Student: What surface does this nanobody cover on its target, a DUF3888 domain-containing protein from the Bacillus cereus group?

The target sequence is MIRYLPFILESTDNKLFMCERITDIKRLGGNNRQHELTIEVVTFEQAHSPPYNLIRITLTDPPPEEIKVTNVKRKENLSIQQLNKHCRK

The starting nanobody is QVQLVESGGGLVQPRGSLRLSCAASGFTIDDYYMSWYRQAPGKEREMVSTISYFHGLINYSDSVKGRFTISRDNAKNTVYLHMNSLKPEDTAVYYCNAFRPLFSPWGQGTQVTVSS

The two are predicted to dock like this:
Amino acid sequence: MIRYLPFILESTDNKLFMCERITDIKRLGGNNRQHELTIEVVTFEQAHSPPYNLIRITLTDPPPEEIKVTNVKRKENLSIQQLNKHCRK
Amino acid sequence: QVQLVESGGGLVQPRGSLRLSCAASGFTIDDYYMSWYRQAPGKEREMVSTISYFHGLINYSDSVKGRFTISRDNAKNTVYLHMNSLKPEDTAVYYCNAFRPLFSPWGQGTQVTVSS
Repeated sequence: MIRYLPFILESTDNKLFMCERITDIKRLGGNNRQHELTIEVVTFEQAHSPPYNLIRITLTDPPPEEIKVTNVKRKENLSIQQLNKHCRK
Repeated sequence: QVQLVESGGGLVQPRGSLRLSCAASGFTIDDYYMSWYRQAPGKEREMVSTISYFHGLINYSDSVKGRFTISRDNAKNTVYLHMNSLKPEDTAVYYCNAFRPLFSPWGQGTQVTVSS
């Protein structure tokens, strides 16, 4: 996860975040060295205050090339049930 | 039983130093944002410093930057606040907090008094 920290910070506008997960990893066809990763984090405000937002980041990691963020999706104002689902453990 | 216990507070002269400790029991701090807050009489509780659990990111309020240092020792299940160059304005009850969504225990606090 440390490898992706700069891209997480950029995609979350440097907000505080927790509950980081890699939710999907795919090998891209025709190039066995390229992978597409999906990372989810939950963002929040100073003093750990709501709103709690889910940020889903898709990136490609093709060594030796640079990592590239290809998509960022947001689900704002998570419910208690959604927080429990994403922040378990 | 979940508990956070602060210690190390006391009376100190201006420009003095103190080290606060926060010992956790009943849970491990490994997966928590750990924070220090303070509350002076008649004022709202304010954040002093926060340290993340997995990437070591540290935030300080502007009023303490350059003077205070937060650290964590997961092996001892303890968080520290090193306080240098203390001012009368730093007089407050200092609280330790552990944060995850849906579970955020607090300590009972330790008094820090900086004489004028």

Tutor: The site combines target loops around Phe17 and His48 with helices carrying Leu5 and Ile80. Both chains are numbered sequentially, with no antibody scheme. However plausible, all structures and binding effects here are computed, not measured.

Student: The starting design is our baseline, and it has no reliable placement, so Arg100 in CDR3 has no known partners. How does R100F fare?

Tutor: It is predicted to fare worse. The variant has no dependable placement either, so contacts cannot explain the loss.

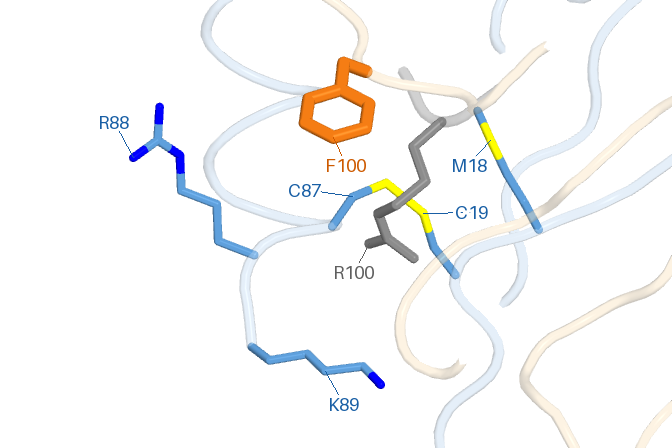
R100F is shown near target Met18, Cys87 and Arg88, with the old side chain gray, the new one orange and target residues blue. Throughout, dashed lines are the polar contacts of just the one model drawn; the text goes by what most predictions agree on, which may be fewer bonds.

Student: Phe54 in CDR2 also has no assignable contacts. How does F54L alter recognition?

Tutor: Predicted recognition worsens. Leucine stays hydrophobic but gives up the ring, and with the pose unresolved, I cannot say what that costs structurally.

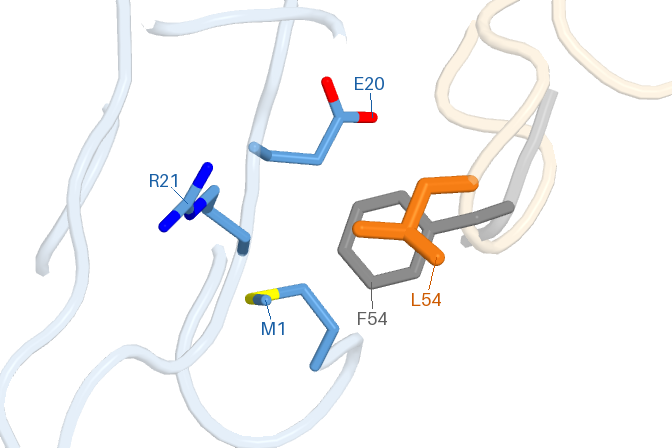
F54L is shown near target Met1, Glu20 and Arg21, with the old binder laid onto the new pose.

Student: How would you classify D31N, at a CDR1 aspartate whose partners are likewise unknown?

Tutor: Predicted binding is essentially unchanged. Removing the charge leaves the placement uncertain, and the starting design remains the baseline.

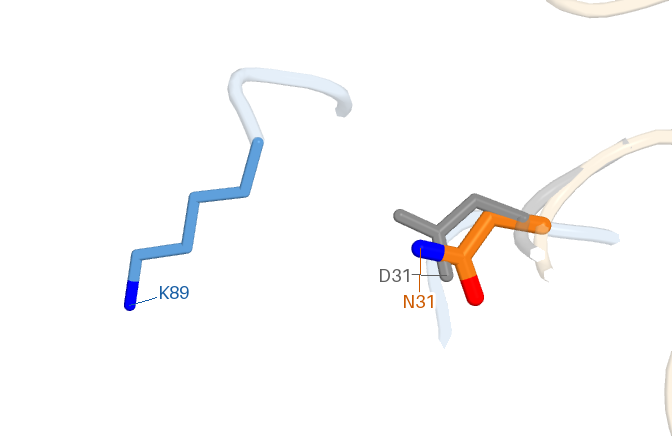
D31N is shown near target Lys89.

Student: Ser35 in CDR1 has no defined contacts either. What does S35N do to the interaction?

Tutor: It is predicted to tighten it greatly, and this variant becomes the baseline. The binder now has a credible pose, with Asn35 lying against target His48 and hydrogen bonding to it. The longer amide probably reaches a ring that serine cannot.

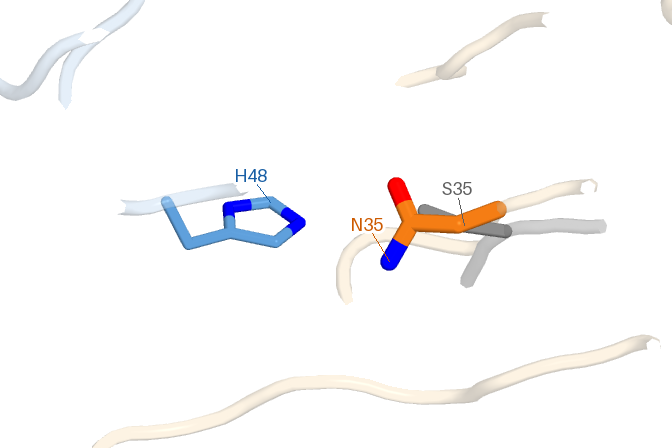
S35N is shown with target His48.

Student: Ile58 in CDR2 makes no consistent contact with the target. How does I58T fare?

Tutor: About equally in the predictions, so it is not kept. Thr58 also stays clear of the target, and a new hydrogen bond from binder Asn59 to target Gln46 brings no evident benefit.

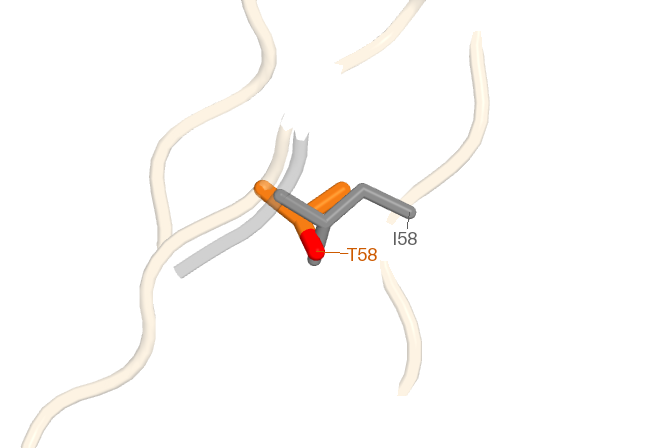
I58T is shown with no target residue close enough to draw.

Student: Binder Phe54 touches target Met1, Leu5, Phe17 and Glu20, while binder Leu57 touches target Leu5, Leu9 and Phe17. How does F54L/L57R alter recognition?

Tutor: Modelled recognition worsens. Leu54 keeps only target Leu5 and Phe17. Arg57 turns to target Leu16 and Asn14, hydrogen bonding to the latter's backbone. Thinner cover over the hydrophobic patch may outweigh that bond and a new salt bridge from binder Asp31 to target Lys89, though the two mutations cannot be separated here.

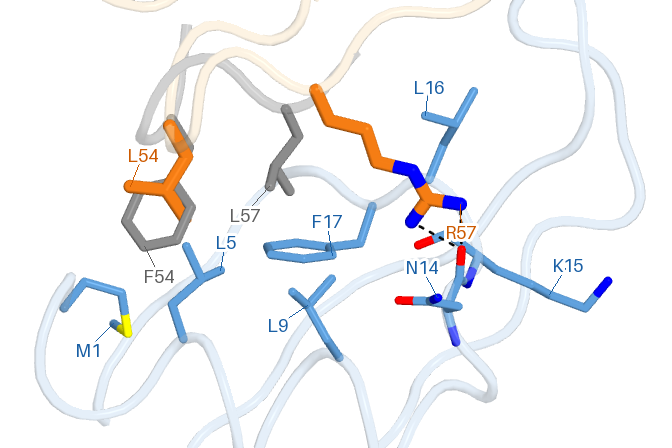
F54L/L57R is shown with target Met1, Leu5, Leu9, Asn14, Leu16 and Phe17.

Student: Tyr33 in CDR1 meets target Leu16, Phe17, Phe44 and His48 and hydrogen bonds to the Phe17 backbone. Binder Asn35 bonds to target His48. How would you classify Y33L/N35L?

Tutor: Predicted binding is greatly decreased, and the binder no longer settles into a trustworthy position. Losing both an aromatic ring and a hydrogen-bonding amide probably undoes the grip around target His48.

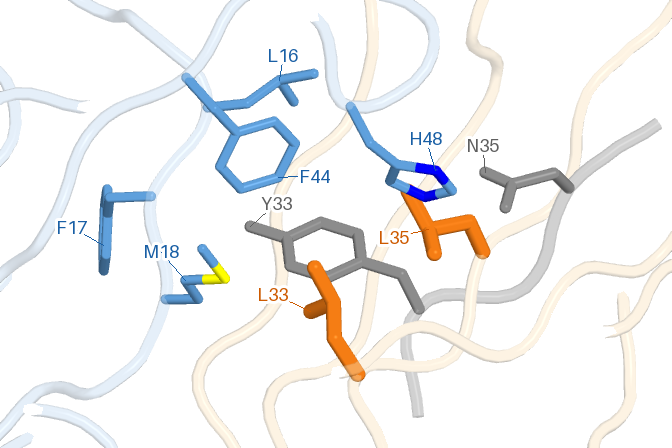
Y33L/N35L is shown with target Leu16, Phe17, Phe44 and His48.

Student: Phe99 in CDR3 rests against target His48. What does F99W do to the interaction?

Tutor: It tightens the modelled interaction and joins the baseline. Trp99 keeps target His48 and adds Met18 and Phe44, so its larger ring plausibly fills spare hydrophobic space. Further along, binder Pro101 trades target Cys87 for Asn84, and binder Leu102 gains target Ile80.

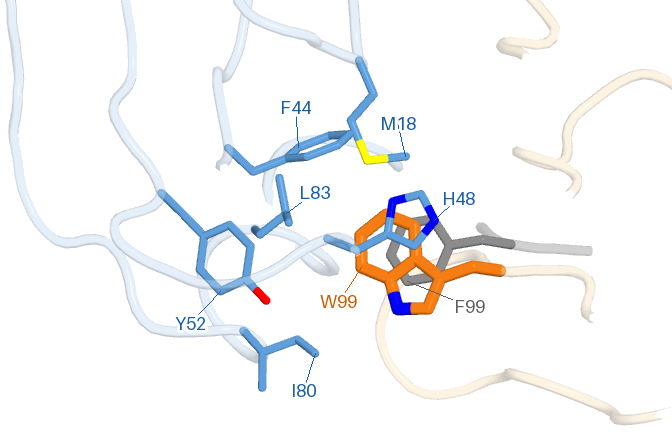
F99W is shown with target Met18, Phe44, His48 and Ile80.

Student: In CDR2, Thr50 only grazes target Leu16 and His48, and Ser52 has no regular partner. How does T50H/S52Y fare?

Tutor: Far worse in the predictions, with no reliable pose left. There may be too little room for two bulky rings, although either mutation could be responsible.

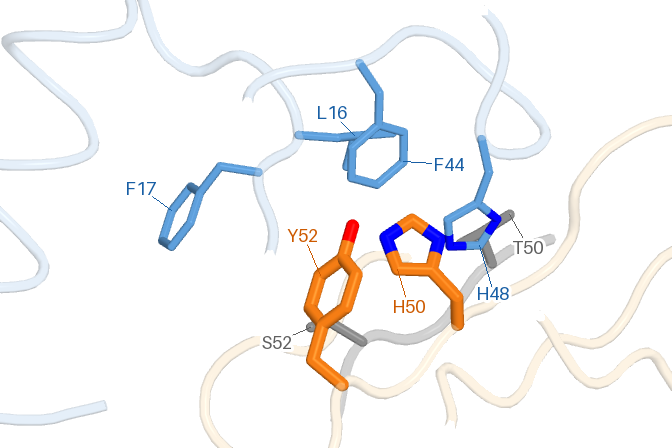
T50H/S52Y is shown with target Leu16, Phe17, Phe44 and His48.

Student: Leu102 in CDR3 lies against Ile80 and Asn84 on a target helix. How does L102A alter recognition?

Tutor: Predicted recognition worsens sharply. Ala102 loses target Ile80 and scarcely reaches Asn84, which binder Pro101 also lets go. A methyl group seems too short to brace the loop against that helix.

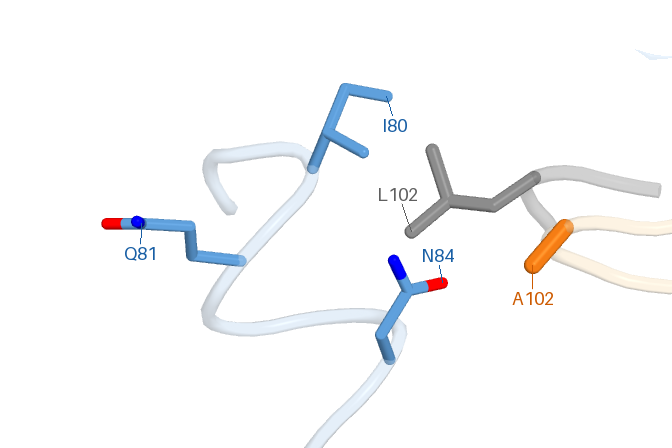
L102A is shown with target Ile80, Gln81 and Asn84.

Student: Binder Tyr33 still meets target Leu16, Phe17, Phe44 and His48, with its bond to the Phe17 backbone, and Asn59 in CDR2 touches target Leu16. How would you classify Y33F/N59E?

Tutor: Predicted binding is increased, and both mutations enter the baseline. Phe33 lacks the hydroxyl for that bond and sits against target Met18, Phe44 and His48. Glu59 keeps target Leu16 and adds Gln46. A plain ring may suit this largely nonpolar spot, or glutamate's reach may help, but neither can be credited alone.

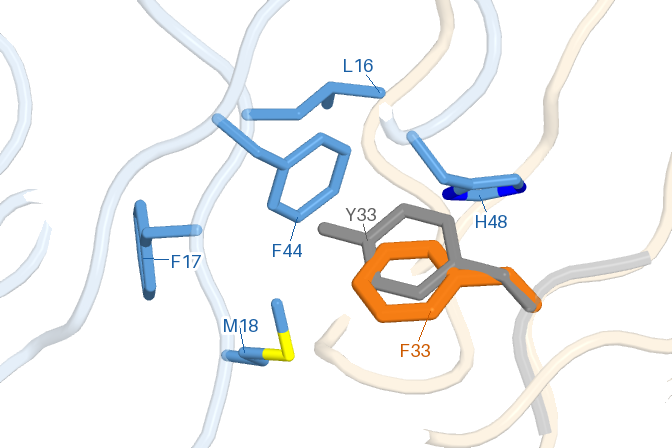
Y33F is shown with target Leu16, Phe17, Met18, Phe44 and His48.

Student: Binder Phe54 covers target Met1, Leu5, Phe17 and Glu20, and its neighbour His55 touches target Ile2. What does F54Y/H55Y do to the interaction?

Tutor: It is expected to loosen it. Tyr55 reaches target Ile2 and Leu5, but Tyr54 keeps only target Phe17 and Glu20, and binder Leu57 loses target Leu5. A hydroxyl at 54 may fit the hydrophobic patch poorly, or the larger residue at 55 may displace its neighbours.

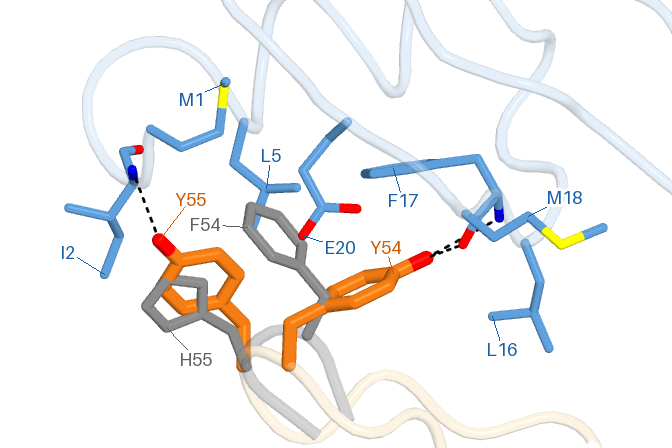
F54Y/H55Y is shown with target Met1, Ile2, Leu5, Phe17 and Glu20.

Student: Binder Phe33 sits against target Met18, Phe44 and His48. How does F33L fare?

Tutor: It is predicted to fare far worse. Leu33 retains target Phe44 and His48 but loses Met18, and binder Asn35, Tyr37 and Thr50 lose packing too. This single mutation suggests that hydrophobicity is not enough, and that a broad, flat ring helps seat the surrounding residues.

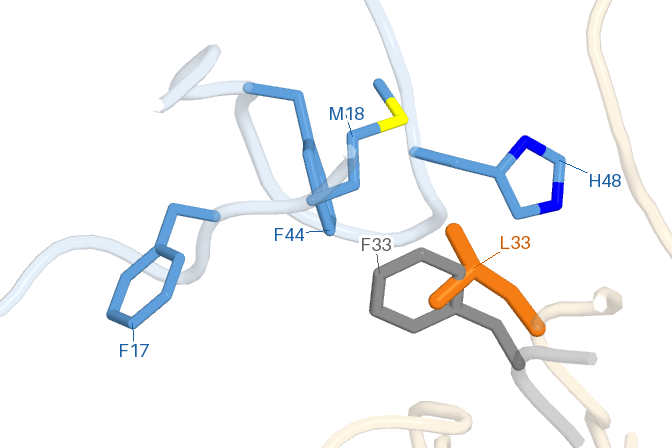
F33L is shown with target Phe17, Met18, Phe44 and His48.

Student: Return to binder Phe54, against target Met1, Leu5, Phe17 and Glu20. How does F54W alter recognition?

Tutor: Computed recognition worsens. Trp54 gains target Ile2 and a hydrogen bond to Glu20, yet both it and binder Leu57 lose target Leu5. The bigger ring probably disturbs a close fit, which the added bond does not repay.

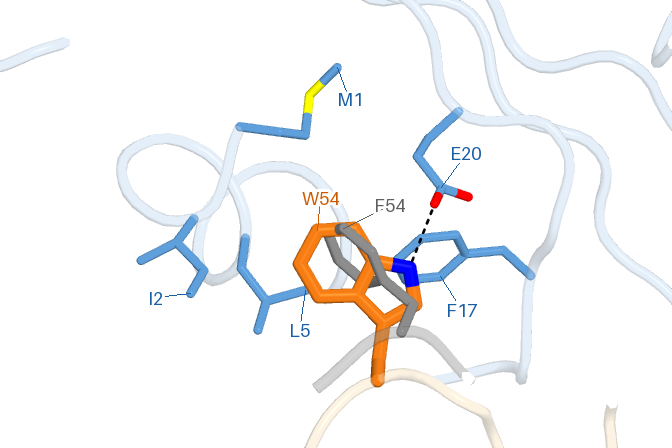
F54W is shown with target Met1, Ile2, Leu5, Phe17 and Glu20.

Student: In this baseline, binder Trp99 contacts target Met18, His48 and Ile80. How would you classify W99V?

Tutor: Predicted binding is greatly decreased, and the placement becomes uncertain. Short, branched valine presumably cannot span the two target loops and the helix that tryptophan links.

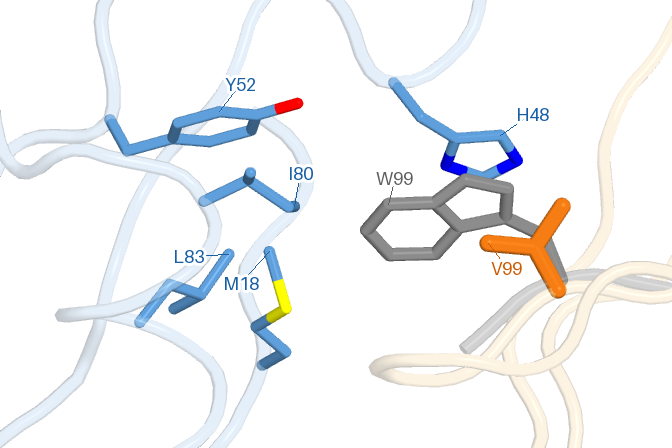
W99V is shown near target Met18, His48 and Ile80, with the variant laid onto the earlier design's pose.

Student: Binder Ser52 now just brushes target Phe17. What does S52G do to the interaction?

Tutor: It loosens the modelled interaction. Gly52 has no lasting contact, and binder Leu57 shifts from target Leu5 to Leu16. Losing so faint a touch explains little, but glycine may make CDR2 too flexible.

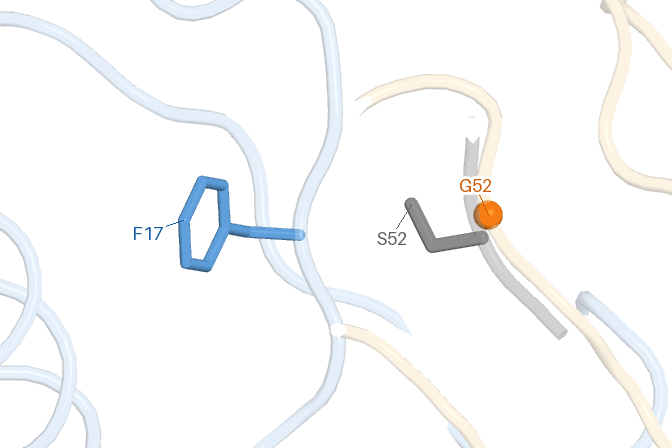
S52G is shown with target Phe17.

Student: Binder Leu57 rests on target Leu5 and Phe17. How does L57Y fare?

Tutor: Far worse, by prediction. Tyr57 leaves both for target Leu16, and binder His55 loses target Ile2. Arginine at 57 also left this patch, which suggests that it suits a compact hydrophobic side chain. The salt bridge from binder Asp31 to target Lys89 reappears without rescuing the variant.

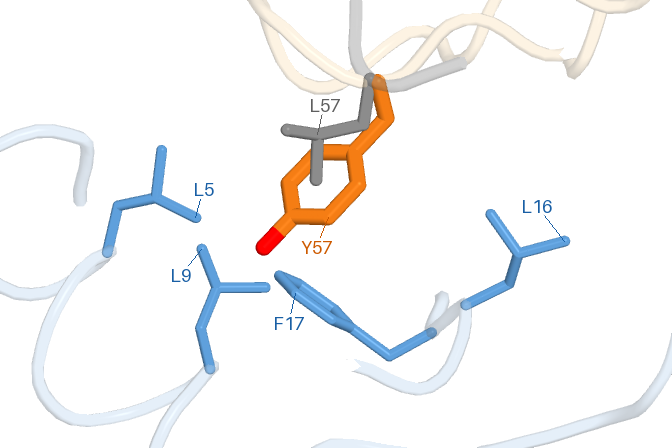
L57Y is shown with target Leu5, Leu9, Leu16 and Phe17.

Student: Take binder Trp99 again, spanning target Met18, His48 and Ile80. How does W99P alter recognition?

Tutor: Predicted recognition worsens greatly. The binder adopts a different pose, in which Pro99 touches only target His48. Proline removes the large ring and restricts the backbone, which may reshape CDR3.

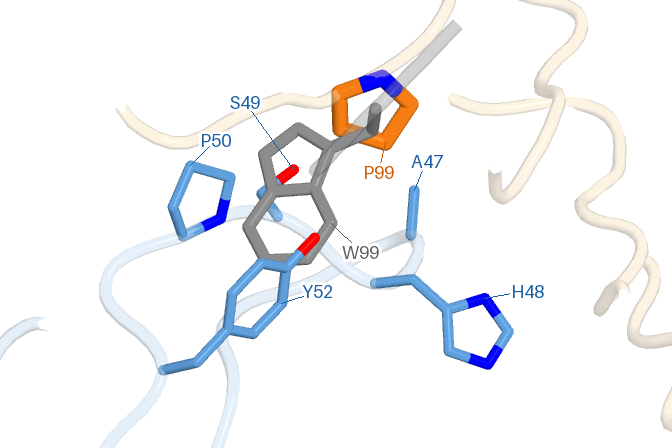
W99P is shown near target Ala47, His48 and Tyr52, with the old binder laid onto the new pose.

Student: Which design comes out best overall?

Tutor: The one carrying Y33F/S35N/N59E/F99W. It has a confidently modelled interface and is predicted to bind far better than the start.

Its sequence is QVQLVESGGGLVQPRGSLRLSCAASGFTIDDYFMNWYRQAPGKEREMVSTISYFHGLIEYSDSVKGRFTISRDNAKNTVYLHMNSLKPEDTAVYYCNAWRPLFSPWGQGTQVTVSS

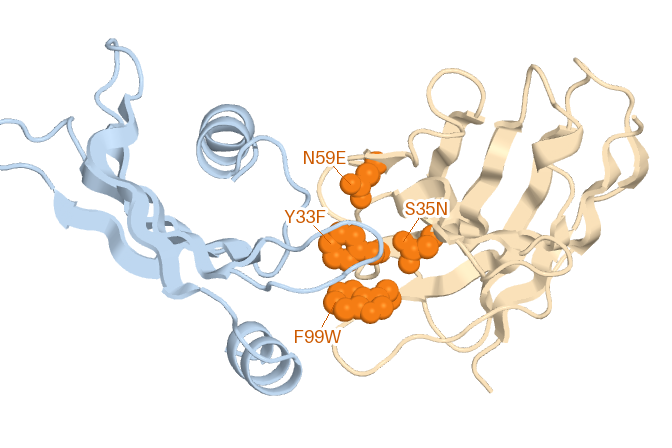
The whole final complex is shown with the target pale blue, the binder pale orange and the Y33F/S35N/N59E/F99W side chains as orange spheres.

Student: So what does this target want from a binder?

Tutor: Around target His48, the predictions favor a hydrogen-bonding asparagine at binder position 35 and two aromatic rings that also reach target Met18: phenylalanine at 33 and tryptophan at 99. Phenylalanine's advantage over tyrosine is seen only together with Glu59.

On the patch around target Leu5 and Phe17, they favor binder Phe54 and Leu57, with serine at 52 nearby. Against the target helix at Ile80 and Asn84, they favor the reach of binder Leu102. Binder Tyr53 also hydrogen bonds to target Glu20 and the Cys19 backbone, while binder Pro101 and framework Tyr37 and Met47 add packing, but no variant tests those four.

The predictions argue against shrinking binder positions 33, 99 or 102, adding bulk at 50 and 52 together, or putting glycine at 52. They also disfavor resizing 54 or 57, where variants lose ground even when they gain a hydrogen bond or a salt bridge.